Q: The binder covers a patch of bacterial gluconokinase made of helices and loops, with nonpolar side chains lying among charged ones.

The target sequence is: MQKNIFYIMGVSGCGKSTVGKLLAEELNFPFFDGDDYHPAENLEKMASGKALTDKDRMGWLKTLNHLAQQYVDSGAVIACSALKRSYRDLLRYDLKEQSTFVYLKGSFSEIQARLEQRKGHFMPTALLKSQFDALEIPTDAITVAIEMKPEEIVAKILSSIA

The starting binder, a 93-residue minibinder, is: QKTFLERIMEKLRRELPSLAAEPLAQALNAALLFMELGSDDYSILKGLRRLFRILYEEARERGADPAVIESYRRIYEFFSREVAEYEAEERRQ

The predicted pose of the binder on its target:
């Protein structure tokens, strides 16, 4: 099986965990939430009110790549926003054709509407804009629209790799 | 009306009314920065649980003020319950 590592990417509110867990279930692969792998020092920096630098993120992303390497023969689905090409390059390092990015695509207004149903007003909107500003749209990912139901999204992903 | 973060922080203050100020600020800081990273609600709860376990252990090792150590322990337990409640809700689907 050539494609054993799946990274589910997209901005906050796009459904990375929902889609990722369903895909993992269909493939009989484990699912990993990339946010579970932040180094302790990164968490402490965040608690102090300091944003993570690119160097801090690289350590985290290399940890996720190492995790993926451990599962390259058996398979895994990993959720990670992976908004920049440089982040995706770290995640796929030495995995070449064995890894696939799945981009959960939603417009700003669609994602904003989802977040407003759960969150209210000011805070999610400002942070969502910064994520869209940071997003470098992938050209080499399986792109699926979040308007589809999660089960339909997973079916489309599976058909794209058949 | 209220964001996920606003609800969690209100619940934290309501259930733990005697927290030291620094641990409470740390919870708010970390939650905001997880949101900036694009983390979902479940990931934020798990990240906060893990953070406060680390802070509790470190404060104990350095012999910090007992009130601060106790605040870290109670916040860790609070987020542990929040994670468990979230997971139980997901199982009910």
């Amino acid at each position: 099986m050539q494609k054993n590592i799946f990274y589910i990417m997209g901005v906050s509110g796009c459904g990375k965990s929902t889609v990722g867990k369903l895909l993992a279930e269909e493939l009989n692969f484990p699912f990993f939430d990339g946010d579970d792998y932040h180094p302790a020092e990164n968490l402490e920096k965040m608690a102090s009110g300091k944003a993570l630098t690119d160097k801090d993120r690289m350590g985290w992303l290399k940890t996720l790549n190492h995790l993926a390497q451990q599962y390259v023969d058996s398979g895994a689905v990993i959720a990670c926003s992976a908004l920049k090409r440089s982040y995706r390059d770290l995640l796929r390092y030495d995995l070449k054709e064995q890894s696939t990015f799945v981009y959960l695509k939603g417009s700003f207004s669609e994602i904003q509407a989802r977040l407003e149903q759960r969150k209210g007003h000011f805070m999610p909107t400002a942070l969502l804009k910064s994520q869209f500003d940071a997003l470098e749209i992938p050209t080499d990912a399986i792109t699926v629209a979040i308007e589809m139901k999660p089960e339909e999204i997973v079916a489309k992903i599976l058909s794209s790799i058949a | 009306q209220k964001t996920f973060l606003e609800r969690i922080m209100e619940k934290l203050r309501r259930e733990l009314p005697s927290l030291a100020a620094e641990p409470l600020a740390q919870a708010l800081n970390a939650a905001l920065l997880f949101m900036e990273l694009g983390s979902d609600d479940y990931s934020i709860l798990k990240g906060l649980r893990r953070l406060f376990r680390i802070l509790y252990e470190e404060a104990r090792e350095r012999g910090a003020d007992p009130a601060v150590i106790e605040s870290y322990r109670r916040i860790y337990e609070f987020f542990s319950r929040e994670v468990a409640e979230y997971e139980a809700e997901e199982r009910r689907q």

How do the two meet?

A: Mainly through the binder's second and third helices, which lie across target residues D33 to L52. Every structure and effect on binding here is a prediction, not a measurement. Mutations are always in the binder, and each mutant is compared with the parent sequence, the best design so far.

Q: Binder L33, in the second helix, rests against target M46, G49 and A51. Is L33E predicted to outperform the parent sequence?

A: No, they perform alike, so the parent stays. Of those partners, glutamate keeps only M46, while binder E36 gains a hydrogen bond to target S130. The position apparently tolerates a flexible polar side chain.

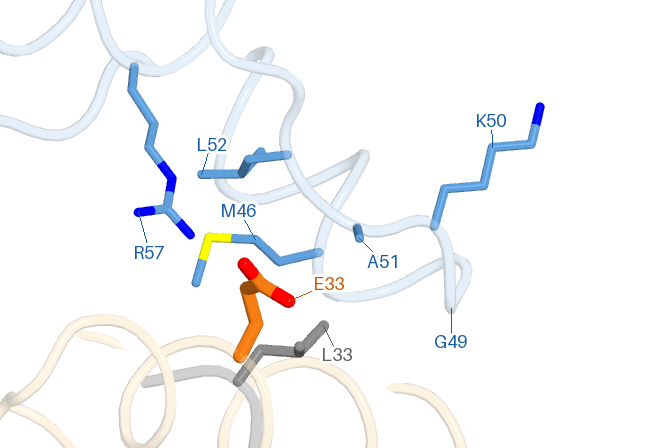
L33E near target M46, G49 and A51, with the old side chain gray, the new one orange and target residues blue. Throughout, dashed lines are the polar contacts of just the one model drawn; the text counts only contacts that most of the models share.

Q: Binder F4 lies against target K119, D41 grazes it, and G47 just reaches target L43. Is F4L+D41E+G47M a predicted upgrade?

A: Yes, and it becomes the parent sequence. L4 has no lasting contact, but E41 forms a salt bridge with target R118 and M47 leans on target D35. Longer side chains at 41 and 47 may bridge gaps, though the credit cannot be divided.

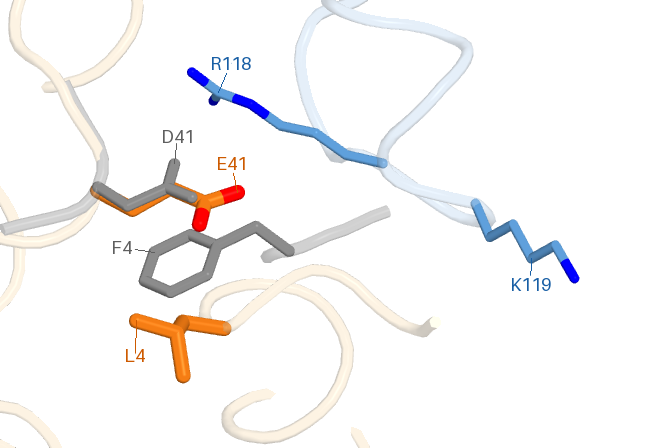
D41E and F4L with target R118 and K119.

Q: Binder L33 now touches target M46, G49, K50 and A51. Does L33P make the modelled association less stable?

A: Yes, far less. The binder shifts, P33 makes a backbone hydrogen bond to target R57, and binder Q26 and N29 lose target A47. Proline lacks the amide hydrogen a helix needs, so it probably distorts this one.

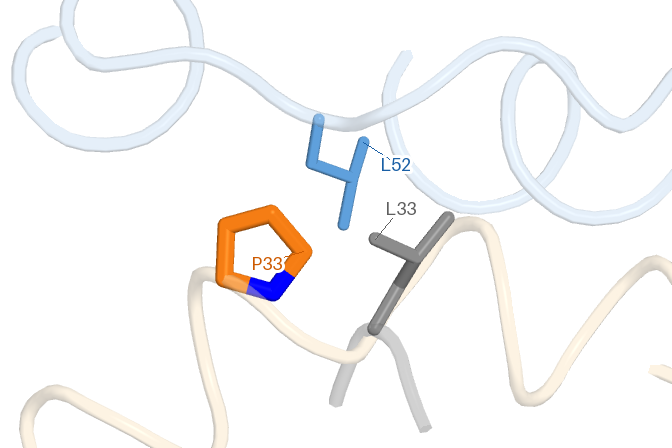
L33P near target L52, with the old binder laid onto the new pose.

Q: Binder E58 sits near the like charge of target E44, and E90 brushes target K21. With E58F+E90V, do we lose predicted affinity?

A: No, it is about the same, and the parent stays. Neither new residue holds a contact. The repulsion may be minor, or its removal may be offset by losing E90.

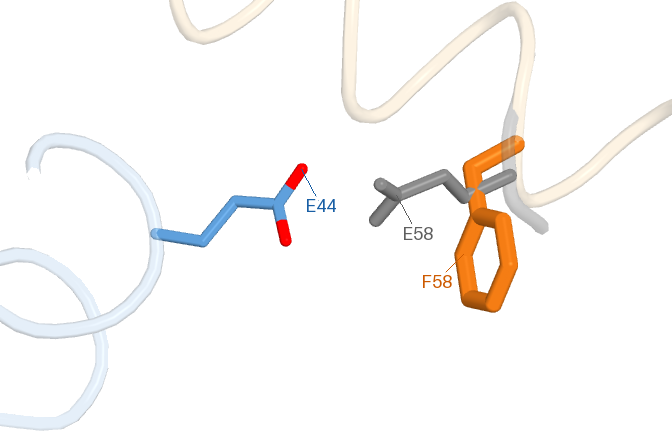
E58F beside target E44.

Q: In the second helix, binder A30 meets target A47, L33 covers target M46 and G49 to A51, and L37 touches target H38 and M46. Does A30I+L33Q+L37T push predicted affinity up or down?

A: Far down. I30 reaches target L43, M46 and A47, Q33 hydrogen-bonds to the backbone of target M46 and K50, and T37 makes a backbone hydrogen bond to target S81. These contacts do not explain the drop. Beta-branched isoleucine and threonine may fit this stretch of helix poorly, but neither is tested alone.

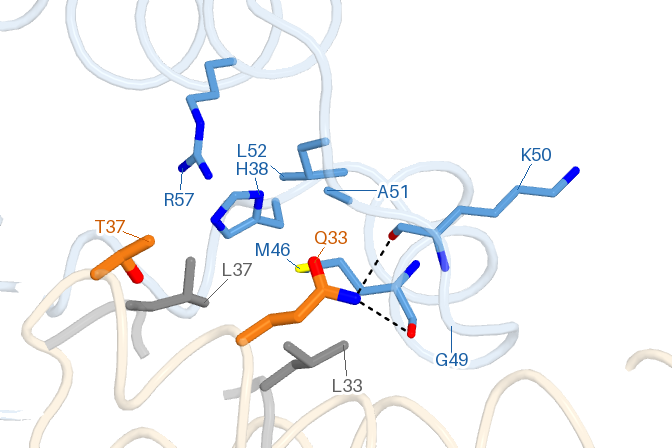
L33Q and L37T among target H38, M46, K50 and R57.

Q: Binder D40, in a loop, has no lasting partner, and E41 pairs with target R118. Should D40Y+E41R outperform the parent sequence?

A: No, they are predicted to perform alike, so neither is kept. Y40 lies against target G13, L115 and R118, hydrogen-bonding to the last, while R41 meets target H121. These gains may merely balance the lost salt bridge.

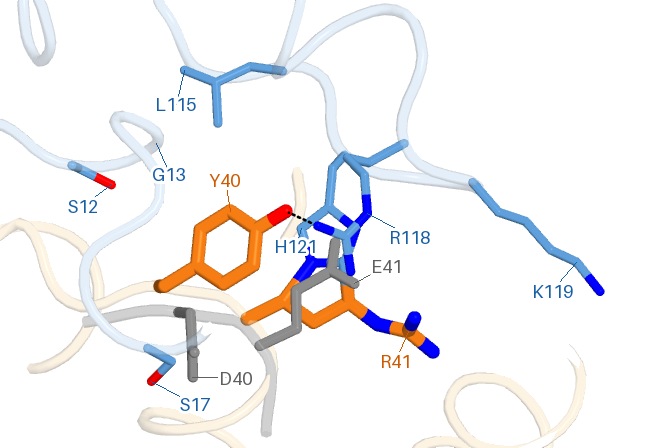
D40Y and E41R near target G13, L115, R118 and H121.

Q: What about L37E alone, replacing the leucine against target H38 and M46? Is that an upgrade?

A: Yes, a predicted upgrade, and the new parent sequence. E37 lies against target L52 and forms a salt bridge with target R57. Glutamate probably suits this spot because its carbon stem can touch nonpolar surface while its tip reaches a positive charge.

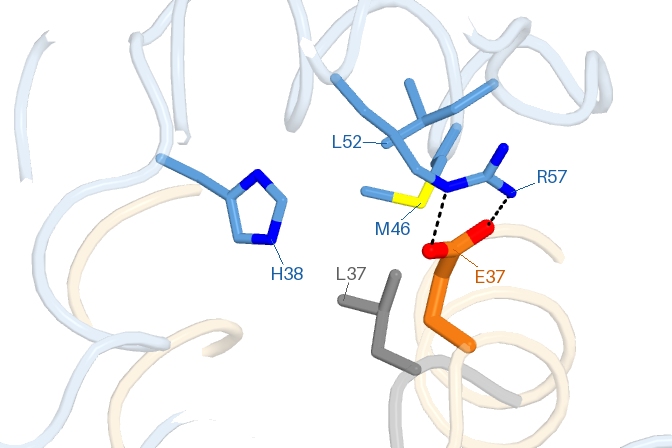
L37E with target H38, M46, L52 and R57.

Q: Binder M35 contacts target L127, and K46, in the third helix, forms salt bridges with target D33 and D36. Does M35Q+K46R make the association less stable?

A: No, the modelled association becomes more stable, and both mutations join the parent sequence. Q35 only skims target F122 to P124 and L127, while R46 keeps the salt bridges. Binder S39 gains backbone hydrogen bonds to target G13 and D35, as D40 loses its bonds to target S12 and G13. Arginine's broad charged head may suit the paired aspartates, but either mutation could be responsible.

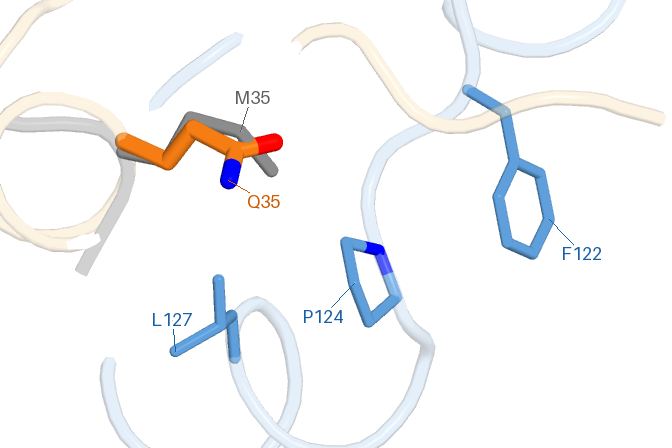
M35Q near target F122, P124 and L127.

Q: Binder L33 still covers target M46 and G49 to A51, and M47 leans on target D35. With L33A+M47T, do we lose affinity?

A: Yes, predicted affinity falls. A33 reaches only target M46, T47 touches target L43 instead, and binder E37 loses target M46 and L52. Shortening both side chains may loosen the fit. Glutamate at 33 also kept only M46, without penalty, so that narrower contact is not a sufficient explanation.

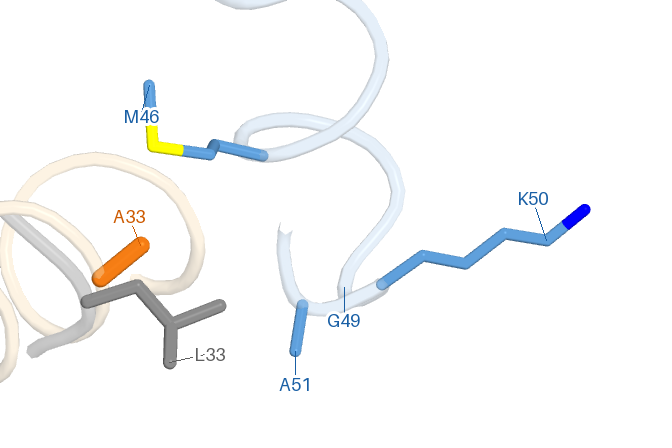
L33A with target M46, G49, K50 and A51.

Q: Binder K2 grazes target G120 and F122, E41 now rests on target H121, and L51 sits against target L43, E44 and A47. Which way does K2A+E41M+L51F move predicted affinity?

A: Down. F51 keeps the leucine's partners, but A2 and M41 hold none, and binder T3 and R7 lose target P124 and G120. A looser hold on that target loop could be the cause, as could the bulkier ring.

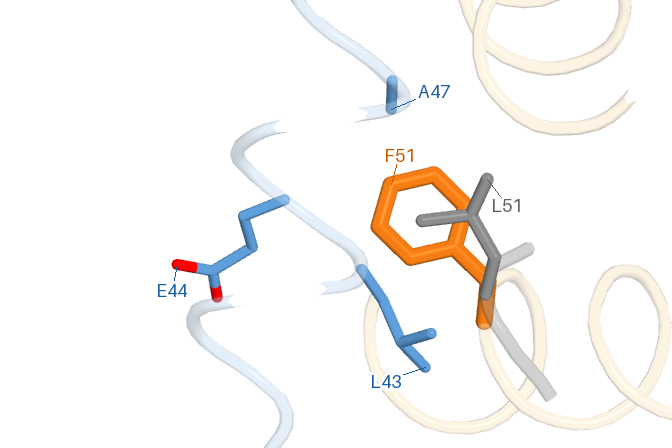
L51F against target L43, E44 and A47.

Q: Binder R50, in the third helix, hydrogen-bonds to the backbone of target H38 and touches target L43. Does R50F outperform the parent sequence?

A: No, it is predicted to underperform. Phenylalanine still touches L43 but cannot make the hydrogen bond, and binder S39 loses its bond to target S12. Nonpolar contact alone seems insufficient here.

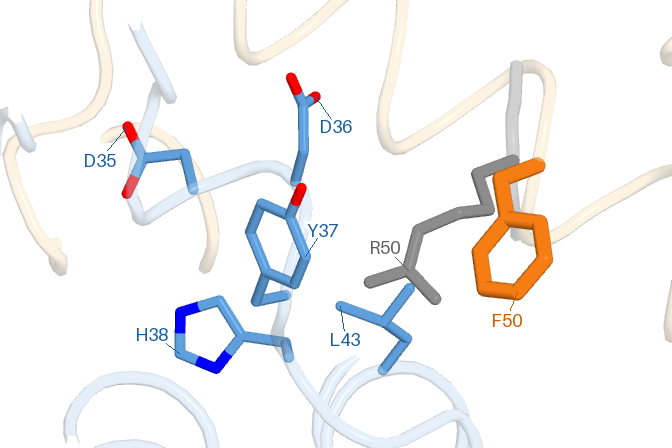
R50F near target H38 and L43.

Q: Binder E36 touches target L127, D40 lightly meets target S12 and S17, and R46 pairs with target D33 and D36. Is E36F+D40T+R46Y an upgrade?

A: No, it is a large predicted downgrade, with no reliable placement of the binder from which to read contacts. Removing the positive charge facing the aspartates is a plausible cause, though the other mutations may contribute.

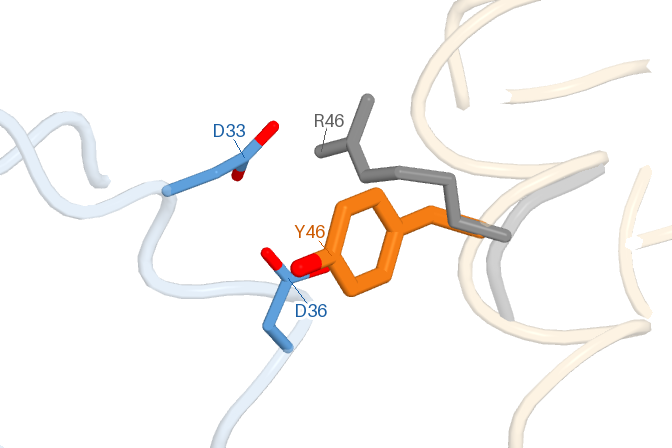
R46Y with target D33 and D36.

Q: Binder S43 touches and hydrogen-bonds to target D35, while L33 keeps its place by target M46 and G49 to A51. Does L33W+S43N destabilize the association?

A: Yes, greatly, in the prediction. N43 hydrogen-bonds to target D33 and D35. W33 contacts target H38, M46 and L52, and binder E37 loses the latter two. Tryptophan may be crowding E37, although the asparagine cannot be cleared of blame.

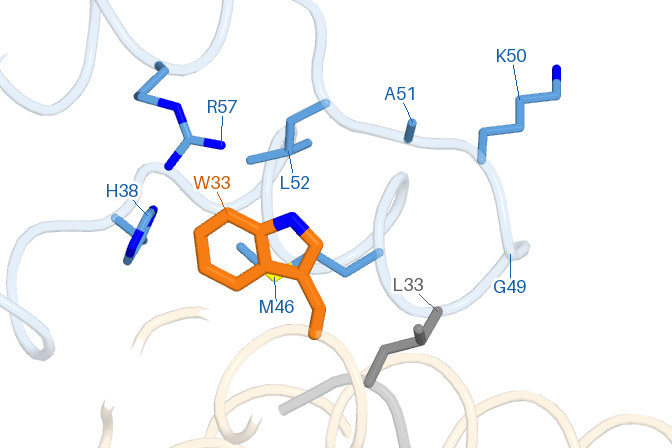
L33W among target H38, M46, L52 and R57.

Q: Binder R7, in the first helix, touches target G120, E22 has no regular partner, and R46 bridges target D33 and D36. Does R7A+E22L+R46K cost affinity?

A: Yes, predicted affinity falls sharply. K46 keeps the salt bridges, A7 only brushes target F122 and P124, and L22 stays off the target. The binder shifts, with Q26 losing target A47 and E37 losing target M46 and L52. Lysine served at 46 in earlier parents, so it may not explain the whole drop.

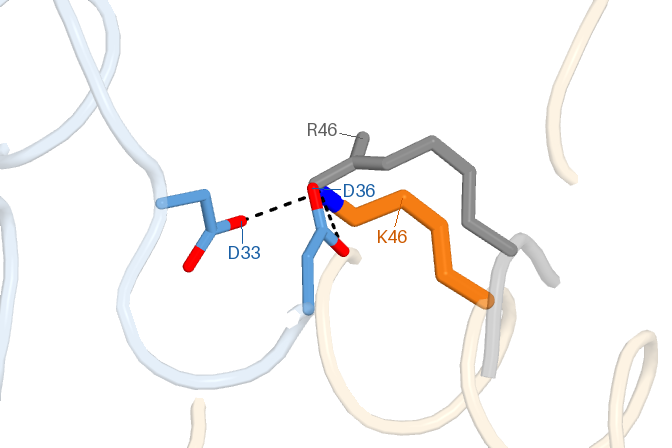
R46K with target D33 and D36.

Q: Binder Q35 skims target F122 to P124 and L127, and E90 now holds no contact. What is your view of Q35N+E90H, up or down?

A: Down, by prediction. N35 only grazes target L127, H90 finds no partner, and binder S39 loses its backbone bonds to target S12, G13 and D35. Asparagine, shorter and less favorable in helices, may unsettle the following loop, but that is unproven.

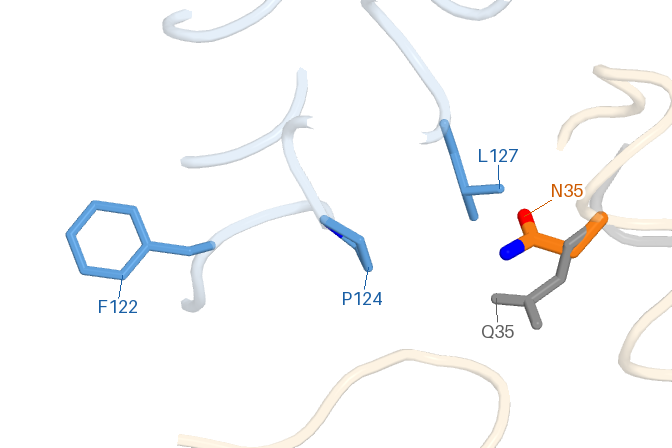
Q35N near target F122, P124 and L127.

Q: Binder Y86, in the fourth helix, has no lasting target contact. Does Y86D outperform the parent sequence?

A: No, it is predicted to underperform. D86 has no partner either. Binder E90 gains a salt bridge with target K21, but E37 loses target M46 and S39 loses target S12 and G13. The effect seems indirect, perhaps through the binder's own packing.

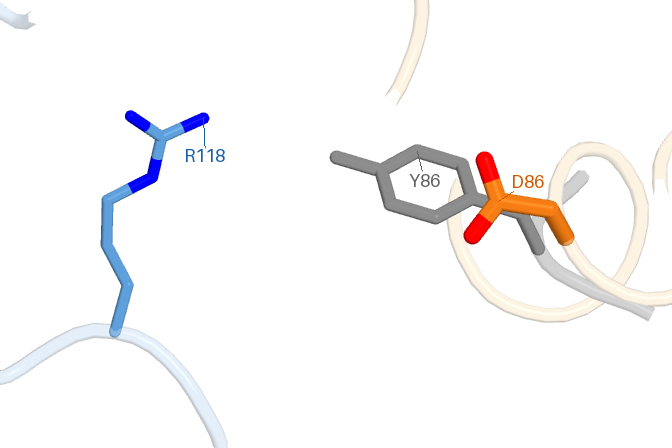
Y86D with target R118.

Q: Which design is best overall?

A: The one carrying F4L+M35Q+L37E+D41E+K46R+G47M. It is predicted to bind far better than the start, with a confidently modelled interface.

Its sequence is: QKTLLERIMEKLRRELPSLAAEPLAQALNAALLFQEEGSDEYSILRMLRRLFRILYEEARERGADPAVIESYRRIYEFFSREVAEYEAEERRQ

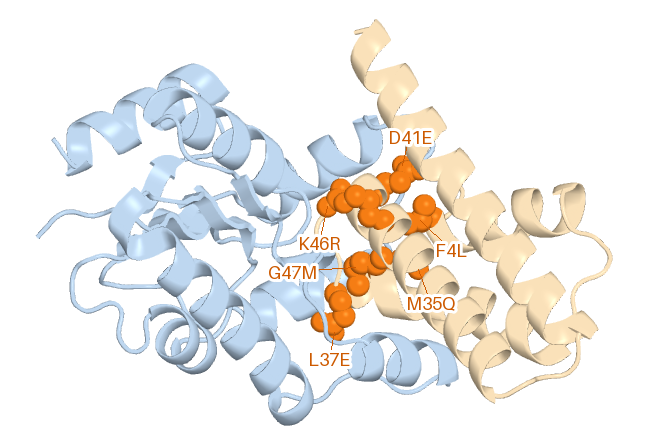
The final complex, with the target pale blue, the binder pale orange and side chains that differ from the start as orange spheres.

Q: What does this target want from a binder?

A: The predictions favor nonpolar contact bordered by matched charges. Binder L33, F34 and L51 cover the target's L43, M46 and A47, with N29 hydrogen-bonding to the A47 backbone, though position 33 also accepts glutamate. The best-supported choices are glutamate at binder 37, facing target R57, and arginine at 50, bonding to the target H38 backbone.

Less certainly, they favor a positive residue at binder 46 for target D33 and D36, along with Q35, E41 and M47, all introduced in combinations. Binder S39 holds target S12, G13 and D35, and several weaker mutants lose part of that hold.

They disfavor proline at binder 33, phenylalanine at 50 and aspartate at 86, even though 86 makes no lasting contact. Alanine or tryptophan at 33 and tyrosine at 46 are suspect, but appear only alongside other mutations. Added contacts alone do not ensure better predicted binding.